# Reading a nanobody interface with a pentatricopeptide repeat protein

The target is a pentatricopeptide repeat-containing protein from Mesangiospermae.

Target sequence: MSKEGLIAAKELKRLQTKLVRLDRFISSHVSRLLKSDLVSVLAEFQRQDQVFLCMKLYEVVRREIWYRPDMFFYRDMLMMLARNKKVDETKKVWQDLKKEGVLFDQHTFGDLVRVFLDNELPFEAIRLYEEMRDSPDPPLSLPFRVILKGLVPYPELREKVKEDFLELFPGMVVYDPPEDLCDETDEEDEARTDSDLD

Starting nanobody (VHH), numbered sequentially rather than by an antibody scheme: EVQLVESGGGLVQPGRSLTLSCAASGFTVSSYRMGWYRQAPGKQRELVAAIYEDIADEADSVKGRFTISRDNAKNSIYLQMNSLRPEDTALYYCARLGALMYIEEDNYWGQGTQVTVSS

Co-folded model of the target and the binder:
Amino acid sequence: MSKEGLIAAKELKRLQTKLVRLDRFISSHVSRLLKSDLVSVLAEFQRQDQVFLCMKLYEVVRREIWYRPDMFFYRDMLMMLARNKKVDETKKVWQDLKKEGVLFDQHTFGDLVRVFLDNELPFEAIRLYEEMRDSPDPPLSLPFRVILKGLVPYPELREKVKEDFLELFPGMVVYDPPEDLCDETDEEDEARTDSDLD
Amino acid sequence: EVQLVESGGGLVQPGRSLTLSCAASGFTVSSYRMGWYRQAPGKQRELVAAIYEDIADEADSVKGRFTISRDNAKNSIYLQMNSLRPEDTALYYCARLGALMYIEEDNYWGQGTQVTVSS
């Protein structure tokens, strides 16, 4: 991040409780930053979980006439919002990316669904999973395994996704949670079918 | 549908006070950034106060004299205008603000209420 980006980041944090002055600073200085600095400041605030400032800079970046954000821009916003349990902001960002026609690949879907599960947002996670299923990008087994591991705390939802996975990838095995283990099952060994009696 | 209805404007003498009110319908004011703009004759519209969650802020030109507040039970916002000056004469608008308050095309606007400060 350049010197100009660092100065802008510091000033944004100082002004975050001064709503009118903050917006004047954004309109007069932040909007004139180089794209690379603007994206770097946004990424820094995402790492710091500065949700309010992230939402401000998100709108600045999206309105640049010379820039069309890619799926990674929206992914990074959604990851930060999930960590901070910001449901309303998540809905806003999702609506924006849908309007822009942004498509996630299956690996990105898997990681997004998982971060919402890991942050105790199973309803948002399931909505994203449904979008993953309706996606034109062909399904992959690894994203499903990532999701199924995150669904251990949600057994009813896990069973639904498990059924979808086995239908899409016949012959693959889903390892059941440890409380269902029997003596011959070892987490380090290849999966066995003795748990299929559950 | 989003609607904003301002009231409380009028003709007042310099040094007096007014309270502007804005009743909102179609959304919950506590869930959005809300603000007051004013437009004096021959000038561009300017943001004079904003409120979001527990944070309220007023523009430097009116700080110490104007105070924005919110009443969630009445789904309304207010602008308390003290020590009024002739230069405060303007059409005052209530707005539901977008994330970037200076981008007025994202706002929902009321019809405005006129405040005239003269002797």
């Amino acid at each position: 991040m350049s010197k100009e980006g660092l100065i802008a980041a510091k000033e944004l944090k100082r002004l975050q409780t001064k709503l009118v002055r903050l917006d004047r600073f954004i309109s007069s200085h932040v909007s004139r930053l180089l794209k690379s600095d603007l994206v770097s400041v946004l990424a820094e605030f995402q790492r710091q979980d500065q949700v309010f400032l992230c939402m401000k800079l998100y709108e600045v970046v999206r309105r640049e006439i010379w820039y069309r954000p890619d799926m990674f821009f929206y992914r990074d916003m959604l990851m930060m919002l999930a960590r901070n349990k910001k449901v309303d902001e998540t809905k806003k960002v999702w609506q924006d990316l849908k309007k822009e026609g942004v498509l996630f690949d299956q690996h990105t879907f898997g990681d997004l669904v998982r971060v919402f599960l890991d942050n105790e947002l199973p309803f948002e996670a399931i909505r994203l999973y449904e979008e993953m299923r309706d996606s034109p990008d062909p399904p992959l087994s690894l994203p499903f395994r990532v999701i199924l591991k995150g669904l251990v705390p949600y057994p009813e939802l896990r069973e639904k996704v498990k059924e979808d996975f086995l239908e899409l990838f016949p012959g693959m095995v889903v390892y059941d949670p440890p409380e269902d283990l029997c003596d011959e099952t070892d987490e380090e060994d290849e999966a066995r079918t003795d748990s299929d009696l559950d | 549908e989003v609607q904003l209805v301002e009231s409380g404007g009028g003709l007042v003498q310099p040094g007096r006070s007014l309270t502007l009110s804005c009743a909102a319908s179609g959304f919950t004011v506590s869930s959005y950034r809300m603000g007051w703009y004013r437009q004096a004759p021959g000038k561009q519209r300017e943001l004079v106060a904003a409120i979001y969650e527990d944070i309220a802020d007023e523009a430097d030109s009116v700080k110490g004299r104007f105070t924005i507040s919110r009443d969630n039970a009445k789904n309304s916002i207010y602008l308390q205008m003290n020590s009024l000056r002739p230069e405060d004469t303007a059409l005052y608008y209530c707005a539901r603000l977008g994330a970037l308050m200076y981008i007025e095309e994202d706002n929902y606007w009321g019809q405005g209420t006129q405040v005239t400060v003269s002797s």

Every structure and outcome here comes from computation, and none is a measurement.

## CDR2 and CDR3 at the target surface

What happens when the nanobody takes I55Y in CDR2 and Y102H in CDR3? Predicted affinity increases sharply. Tyr55 rests against target Thr17 and Leu19, as isoleucine does. His102 gives up tyrosine's contact with target Ile26 but stays against Asp23 and Ser27, adding side-chain and backbone hydrogen bonds to Asp23. Binder Asp57 also gains a hydrogen bond to the backbone of target Arg21. These bonds may help, though neither substitution can be credited alone. This design becomes the template, the running best on which substitutions are made.

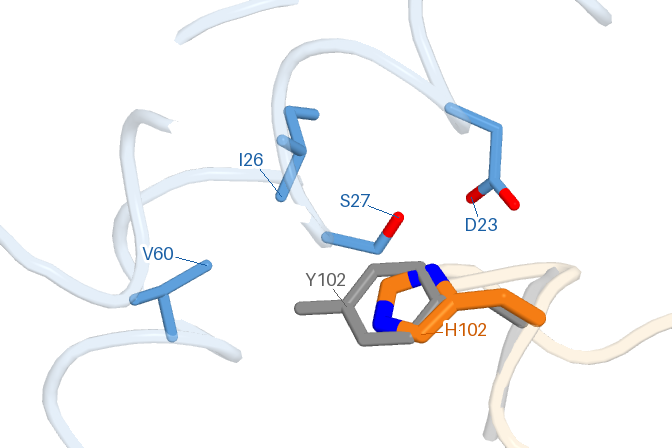
Y102H beside target Asp23, Ile26 and Ser27, with the old side chain in gray, the new one in orange and target residues in blue. Dashes in these pictures mark polar contacts in a single prediction; only those that persist from model to model count as bonds in the text.

How does Y52R in CDR2 fare? It is strongly disfavored by the calculation. In the template, binder Tyr52 lies against target Leu19 and Phe52. A flexible, charged arginine is plausibly a poor match for this hydrophobic patch, but the design cannot be placed reliably on the target, so its contacts are unknown.

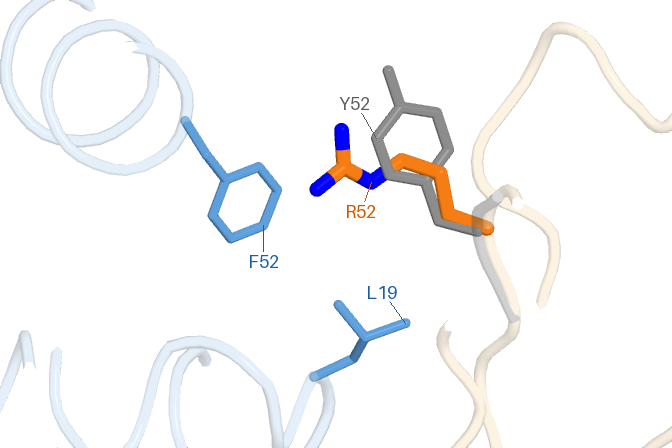
Y52R laid onto the template's pose, near target Leu19 and Phe52.

What about Y52F together with H102Q? The pair comes out far behind in the prediction. It removes the hydroxyl of binder Tyr52 and replaces the histidine that hydrogen-bonds to target Asp23 with a more flexible amide. No dependable pose emerges, and either substitution could be responsible.

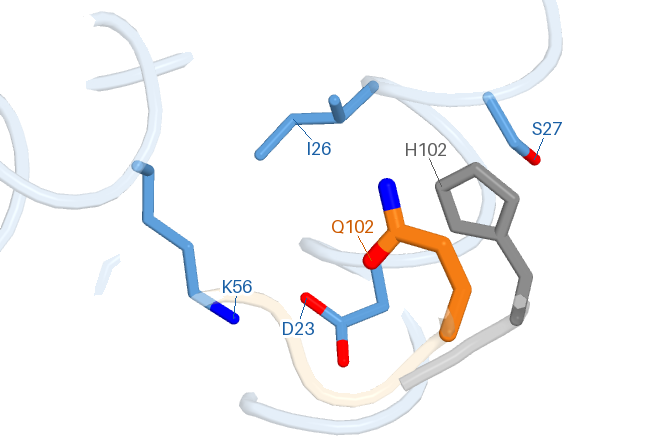
H102Q with target Asp23, Ile26, Ser27 and Lys56.

What does Y52F do alone? It is predicted to weaken binding greatly. The new ring still meets target Phe52, but the contact with target Leu19 disappears. Tyrosine's hydroxyl has no modelled hydrogen bond to the target, so it may instead fill space or help orient the ring. An aromatic ring alone appears insufficient, and the template keeps Tyr52.

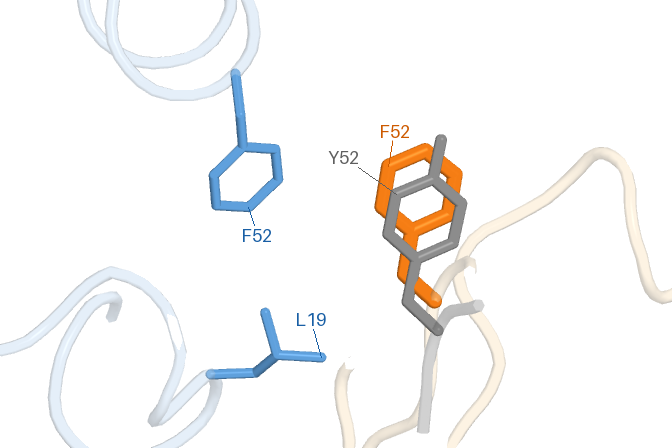
Y52F on the binder, next to target Leu19 and Phe52.

What is the effect of I103E in CDR3? Predicted affinity decreases steeply. Binder Ile103 leans on target Arg63, and a glutamate could in principle pair with that positive charge. Yet the calculation finds no convincing arrangement for the complex. One possibility is that another acid is unwelcome in a loop already carrying Glu104, Glu105 and Asp106.

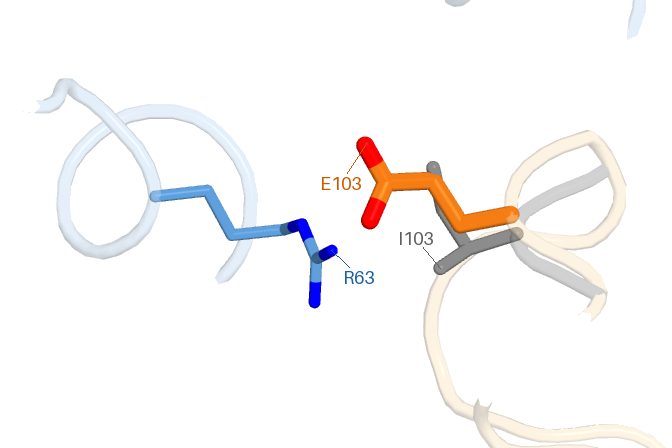
I103E overlaid on the template's pose, with target Arg63.

How does CDR3 respond to M101P with I103N? The calculation heavily disfavors the combination. Binder Met101 contacts target Leu19 and Asp23, and its backbone hydrogen-bonds to Asp23. Proline restricts the backbone and lacks an amide hydrogen, while asparagine makes the neighbor of target Arg63 polar. Either could disturb the loop, but the modelled pose is too uncertain to say.

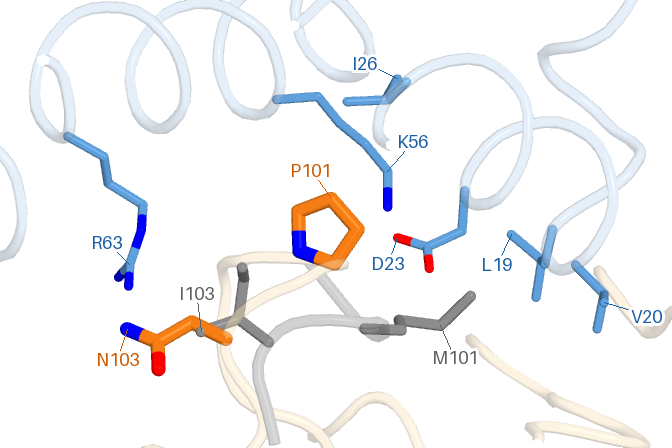
M101P and I103N laid onto the template's pose, with target residues including Leu19, Asp23 and Arg63.

Does I51V in CDR2 make a difference? Predicted affinity is essentially unchanged. Isoleucine and valine both only graze target Leu19, so removing a methyl group probably costs the interface little. The template retains Ile51.

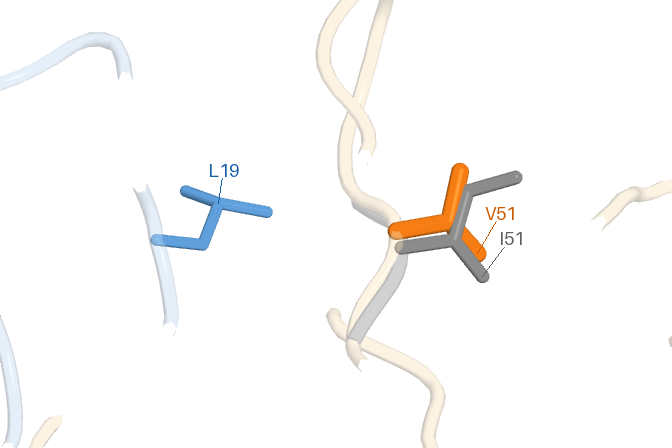
I51V beside target Leu19.

## The end of CDR2, with binder position 103

Where does D57R combined with I103V land? It falls far behind the template in the prediction. Binder Asp57 nestles against target Lys18, Leu19 and Val20 and hydrogen-bonds to the backbone of Leu19, Val20 and Arg21. Arginine reverses that charge, while valine shortens the side chain touching target Arg63. The design has no trustworthy pose and cannot separate the two effects.

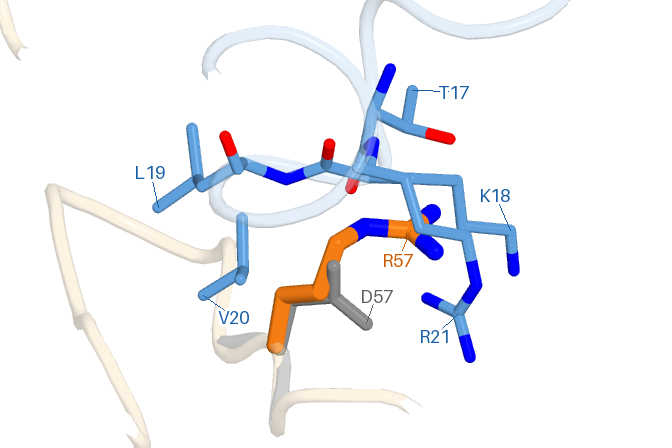
D57R overlaid on the template's pose, along target Thr17 through Arg21.

And D57R by itself? This too is predicted to weaken binding severely, again without a reliable structure. Target Leu19 through Arg21 begin a helix, where exposed backbone amides suit a short, negatively charged hydrogen-bond acceptor. Binder Asp57 probably caps that helix, a job for which a long, positive arginine is ill suited.

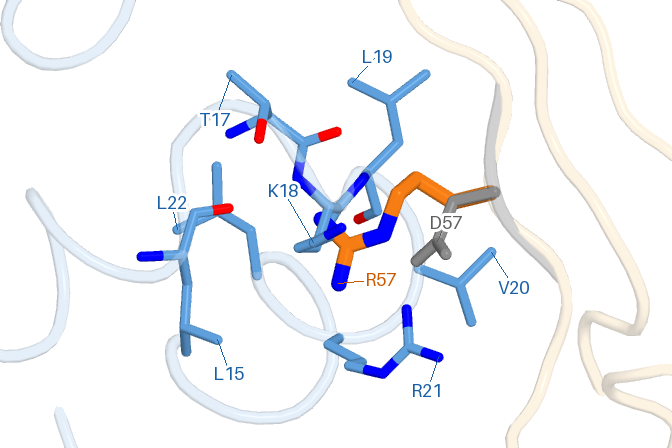
D57R laid onto the template's pose, with target residues including Leu19, Val20, Arg21 and Leu22.

What comes of pairing E58I with I103V? Predicted affinity decreases by a wide margin. Binder Glu58 only brushes target Val20, and Ile103 sits against target Arg63. Those modest contacts do not explain so large a loss, and the new design's placement is too doubtful to interpret. The template stays as it is.

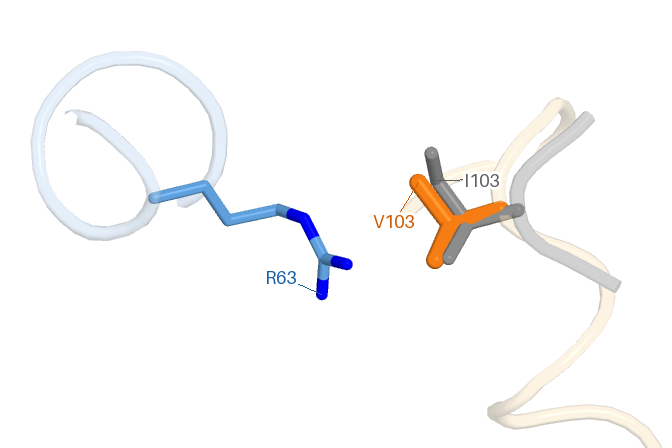
I103V overlaid on the template's pose, beside target Arg63.

## CDR1, CDR2 and the edge of CDR3

What does R33M in CDR1 do? It is predicted to strengthen binding. Binder Arg33 holds a positive charge close to target Lys56, whereas the neutral methionine settles against target Phe52. The gain likely reflects relief from repulsion, a new hydrophobic contact, or both. Met33 joins Tyr55 and His102 in the template.

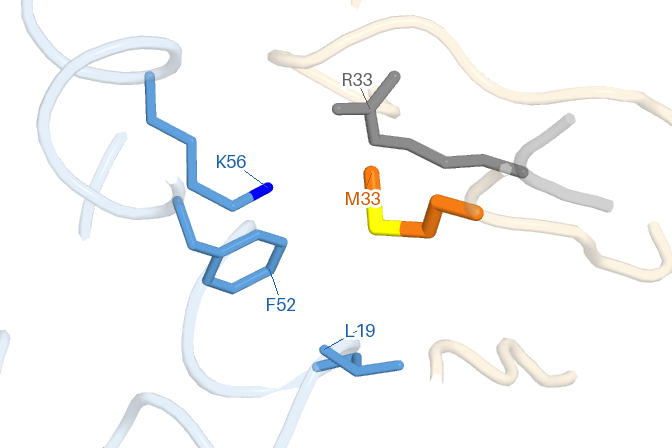
R33M with target Leu19, Phe52 and Lys56.

How does D106S in CDR3 compare? It comes out about level in the prediction. Binder Asp106 forms a salt bridge with target Arg63 but also sits near the negative charge of target Glu59. Serine avoids that repulsion and hydrogen-bonds to Arg63, while binder Asp60 picks up a salt bridge with target Arg24. Gains and losses may cancel, and Asp106 stays.

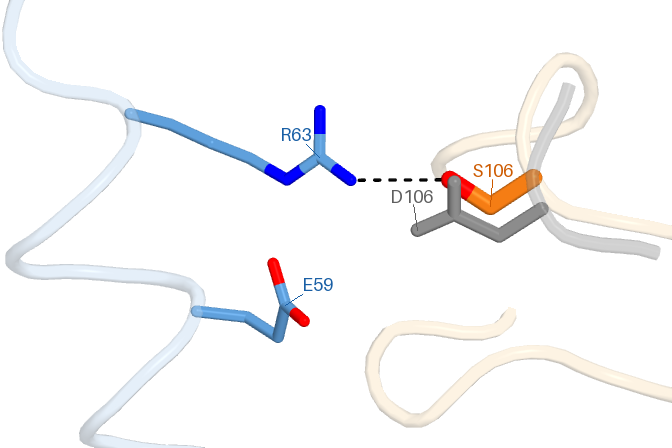
D106S near target Glu59 and Arg63.

What if Y55R is combined with D106L? The calculation strongly disfavors this design. Arg55 keeps the contacts with target Thr17 and Leu19, reaches target Phe52 and hydrogen-bonds to the backbone of target Gln16. Binder Asp60 also gains a salt bridge with target Arg21. However, Leu106 loses the salt bridge to target Arg63 and hardly reaches it, and binder Ala99 loses contact with target Met55. Added contacts evidently need not mean a better prediction, though the cost cannot be assigned to either substitution.

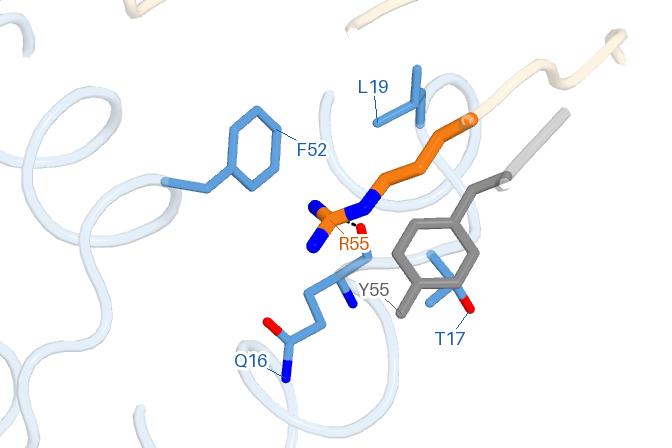
Y55R among target Gln16, Thr17, Leu19 and Phe52.

What does I103V do on its own? Predicted affinity holds roughly steady. In this template Ile103 only skims target Arg63, and valine does the same, so Ile103 is kept. This suggests that E58I drives the loss in the earlier pair, although that design is built on a different template.

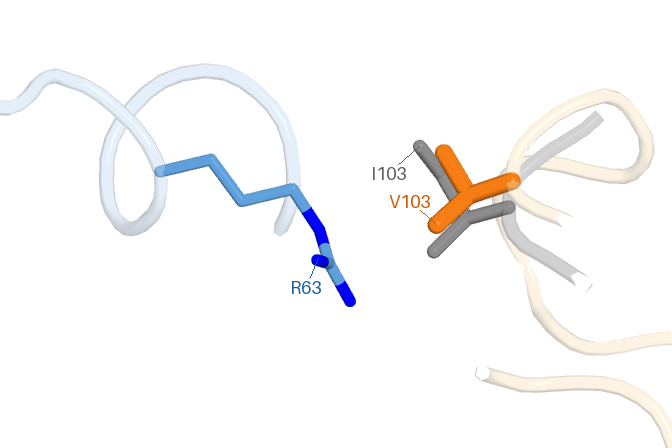
I103V next to target Arg63.

## The center of CDR3, with binder position 55

How do L100Y and H102R fare together? They are predicted to weaken binding substantially. Binder Leu100 fits among target Ile26, Lys56, Glu59 and Val60, while His102 hydrogen-bonds to target Asp23. Both replacements are larger and might crowd this region, but no credible pose is available to check that idea.

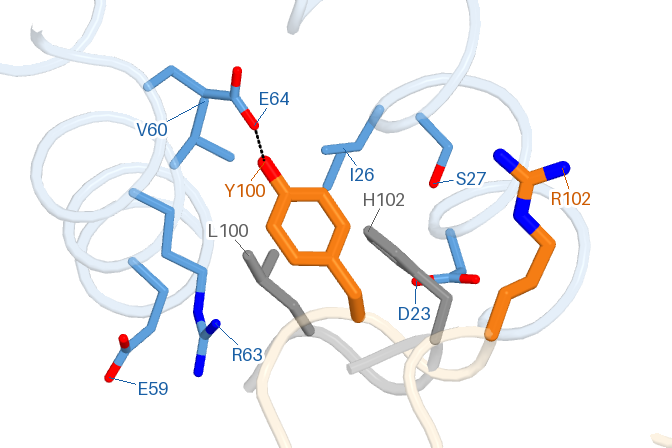
L100Y and H102R with target residues including Asp23, Ile26, Glu59 and Val60.

What happens with Y55I and H102Y, which restore the starting residues at both positions? The design comes out ahead in the prediction and becomes the template. Ile55 keeps the contacts with target Thr17 and Leu19. Tyr102 loses histidine's side-chain hydrogen bond to target Asp23, but retains the backbone bond and reaches target Ile26. Binder Asp60 gains a salt bridge with target Arg21, while Asp57 loses its bond to that residue's backbone.

The opposite pair of substitutions is strongly favored when the binder has Arg33, so the preference may depend on position 33. The contacts do not show why.

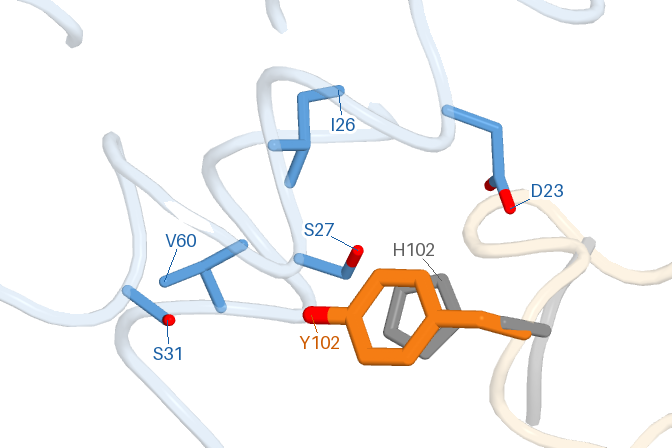
H102Y with target residues including Asp23, Ile26 and Ser27.

What is the result of A99P with Y102T? Predicted affinity decreases sharply, and neither is kept. Pro99 preserves alanine's backbone hydrogen bond to target Lys56 and its contact with Met55, but rests against Glu59 instead of Lys56. The smaller Thr102 loses target Ile26 and scarcely meets Asp23 and Ser27. That lost packing is a plausible cause, though proline may also contribute.

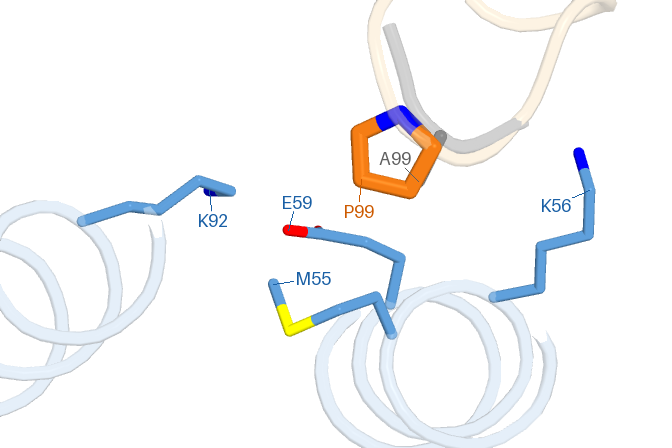
A99P with target Met55, Lys56, Glu59 and Lys92.

## What this target wants from a binder

The best design overall differs from the start only by R33M, and it comes out far ahead of the start in the prediction, with a confidently modelled interface.

Its sequence: EVQLVESGGGLVQPGRSLTLSCAASGFTVSSYMMGWYRQAPGKQRELVAAIYEDIADEADSVKGRFTISRDNAKNSIYLQMNSLRPEDTALYYCARLGALMYIEEDNYWGQGTQVTVSS

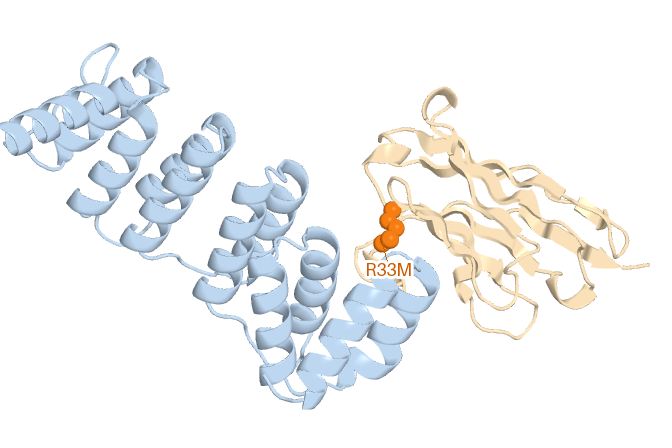
The whole complex, with the target in pale blue, the binder in pale orange and the R33M side chain as orange spheres.

The predictions favor hydrophobic cover for target Leu19, Val20 and Phe52, supplied by binder Met33, Leu47, Ala50, Tyr52, Ile55 and Met101. Position 33, near target Lys56, does better with methionine than arginine, and position 52 prefers tyrosine to both phenylalanine and arginine. Alongside this patch, they favor a short acidic residue, binder Asp57, to hydrogen-bond with the backbone at the start of a target helix.

In CDR3, the favored designs keep a small Ala99, an aliphatic Leu100 and a hydrophobic Met101, with backbone hydrogen bonds to target Lys56 and Asp23. They also carry a ring at position 102, with Tyr102 and Ile55 the preferred pairing once Met33 is present. These preferences all rest on paired substitutions, so they are less certain individually.

The edges are more forgiving, with valine at binder position 51 or 103, or serine at 106, making little predicted difference. The calculations argue against arginine at 33, 52 or 57 and glutamate at 103. More tentatively, they disfavor proline at 99 or 101, extra bulk at 100, isoleucine at 58, and Arg55 combined with Leu106.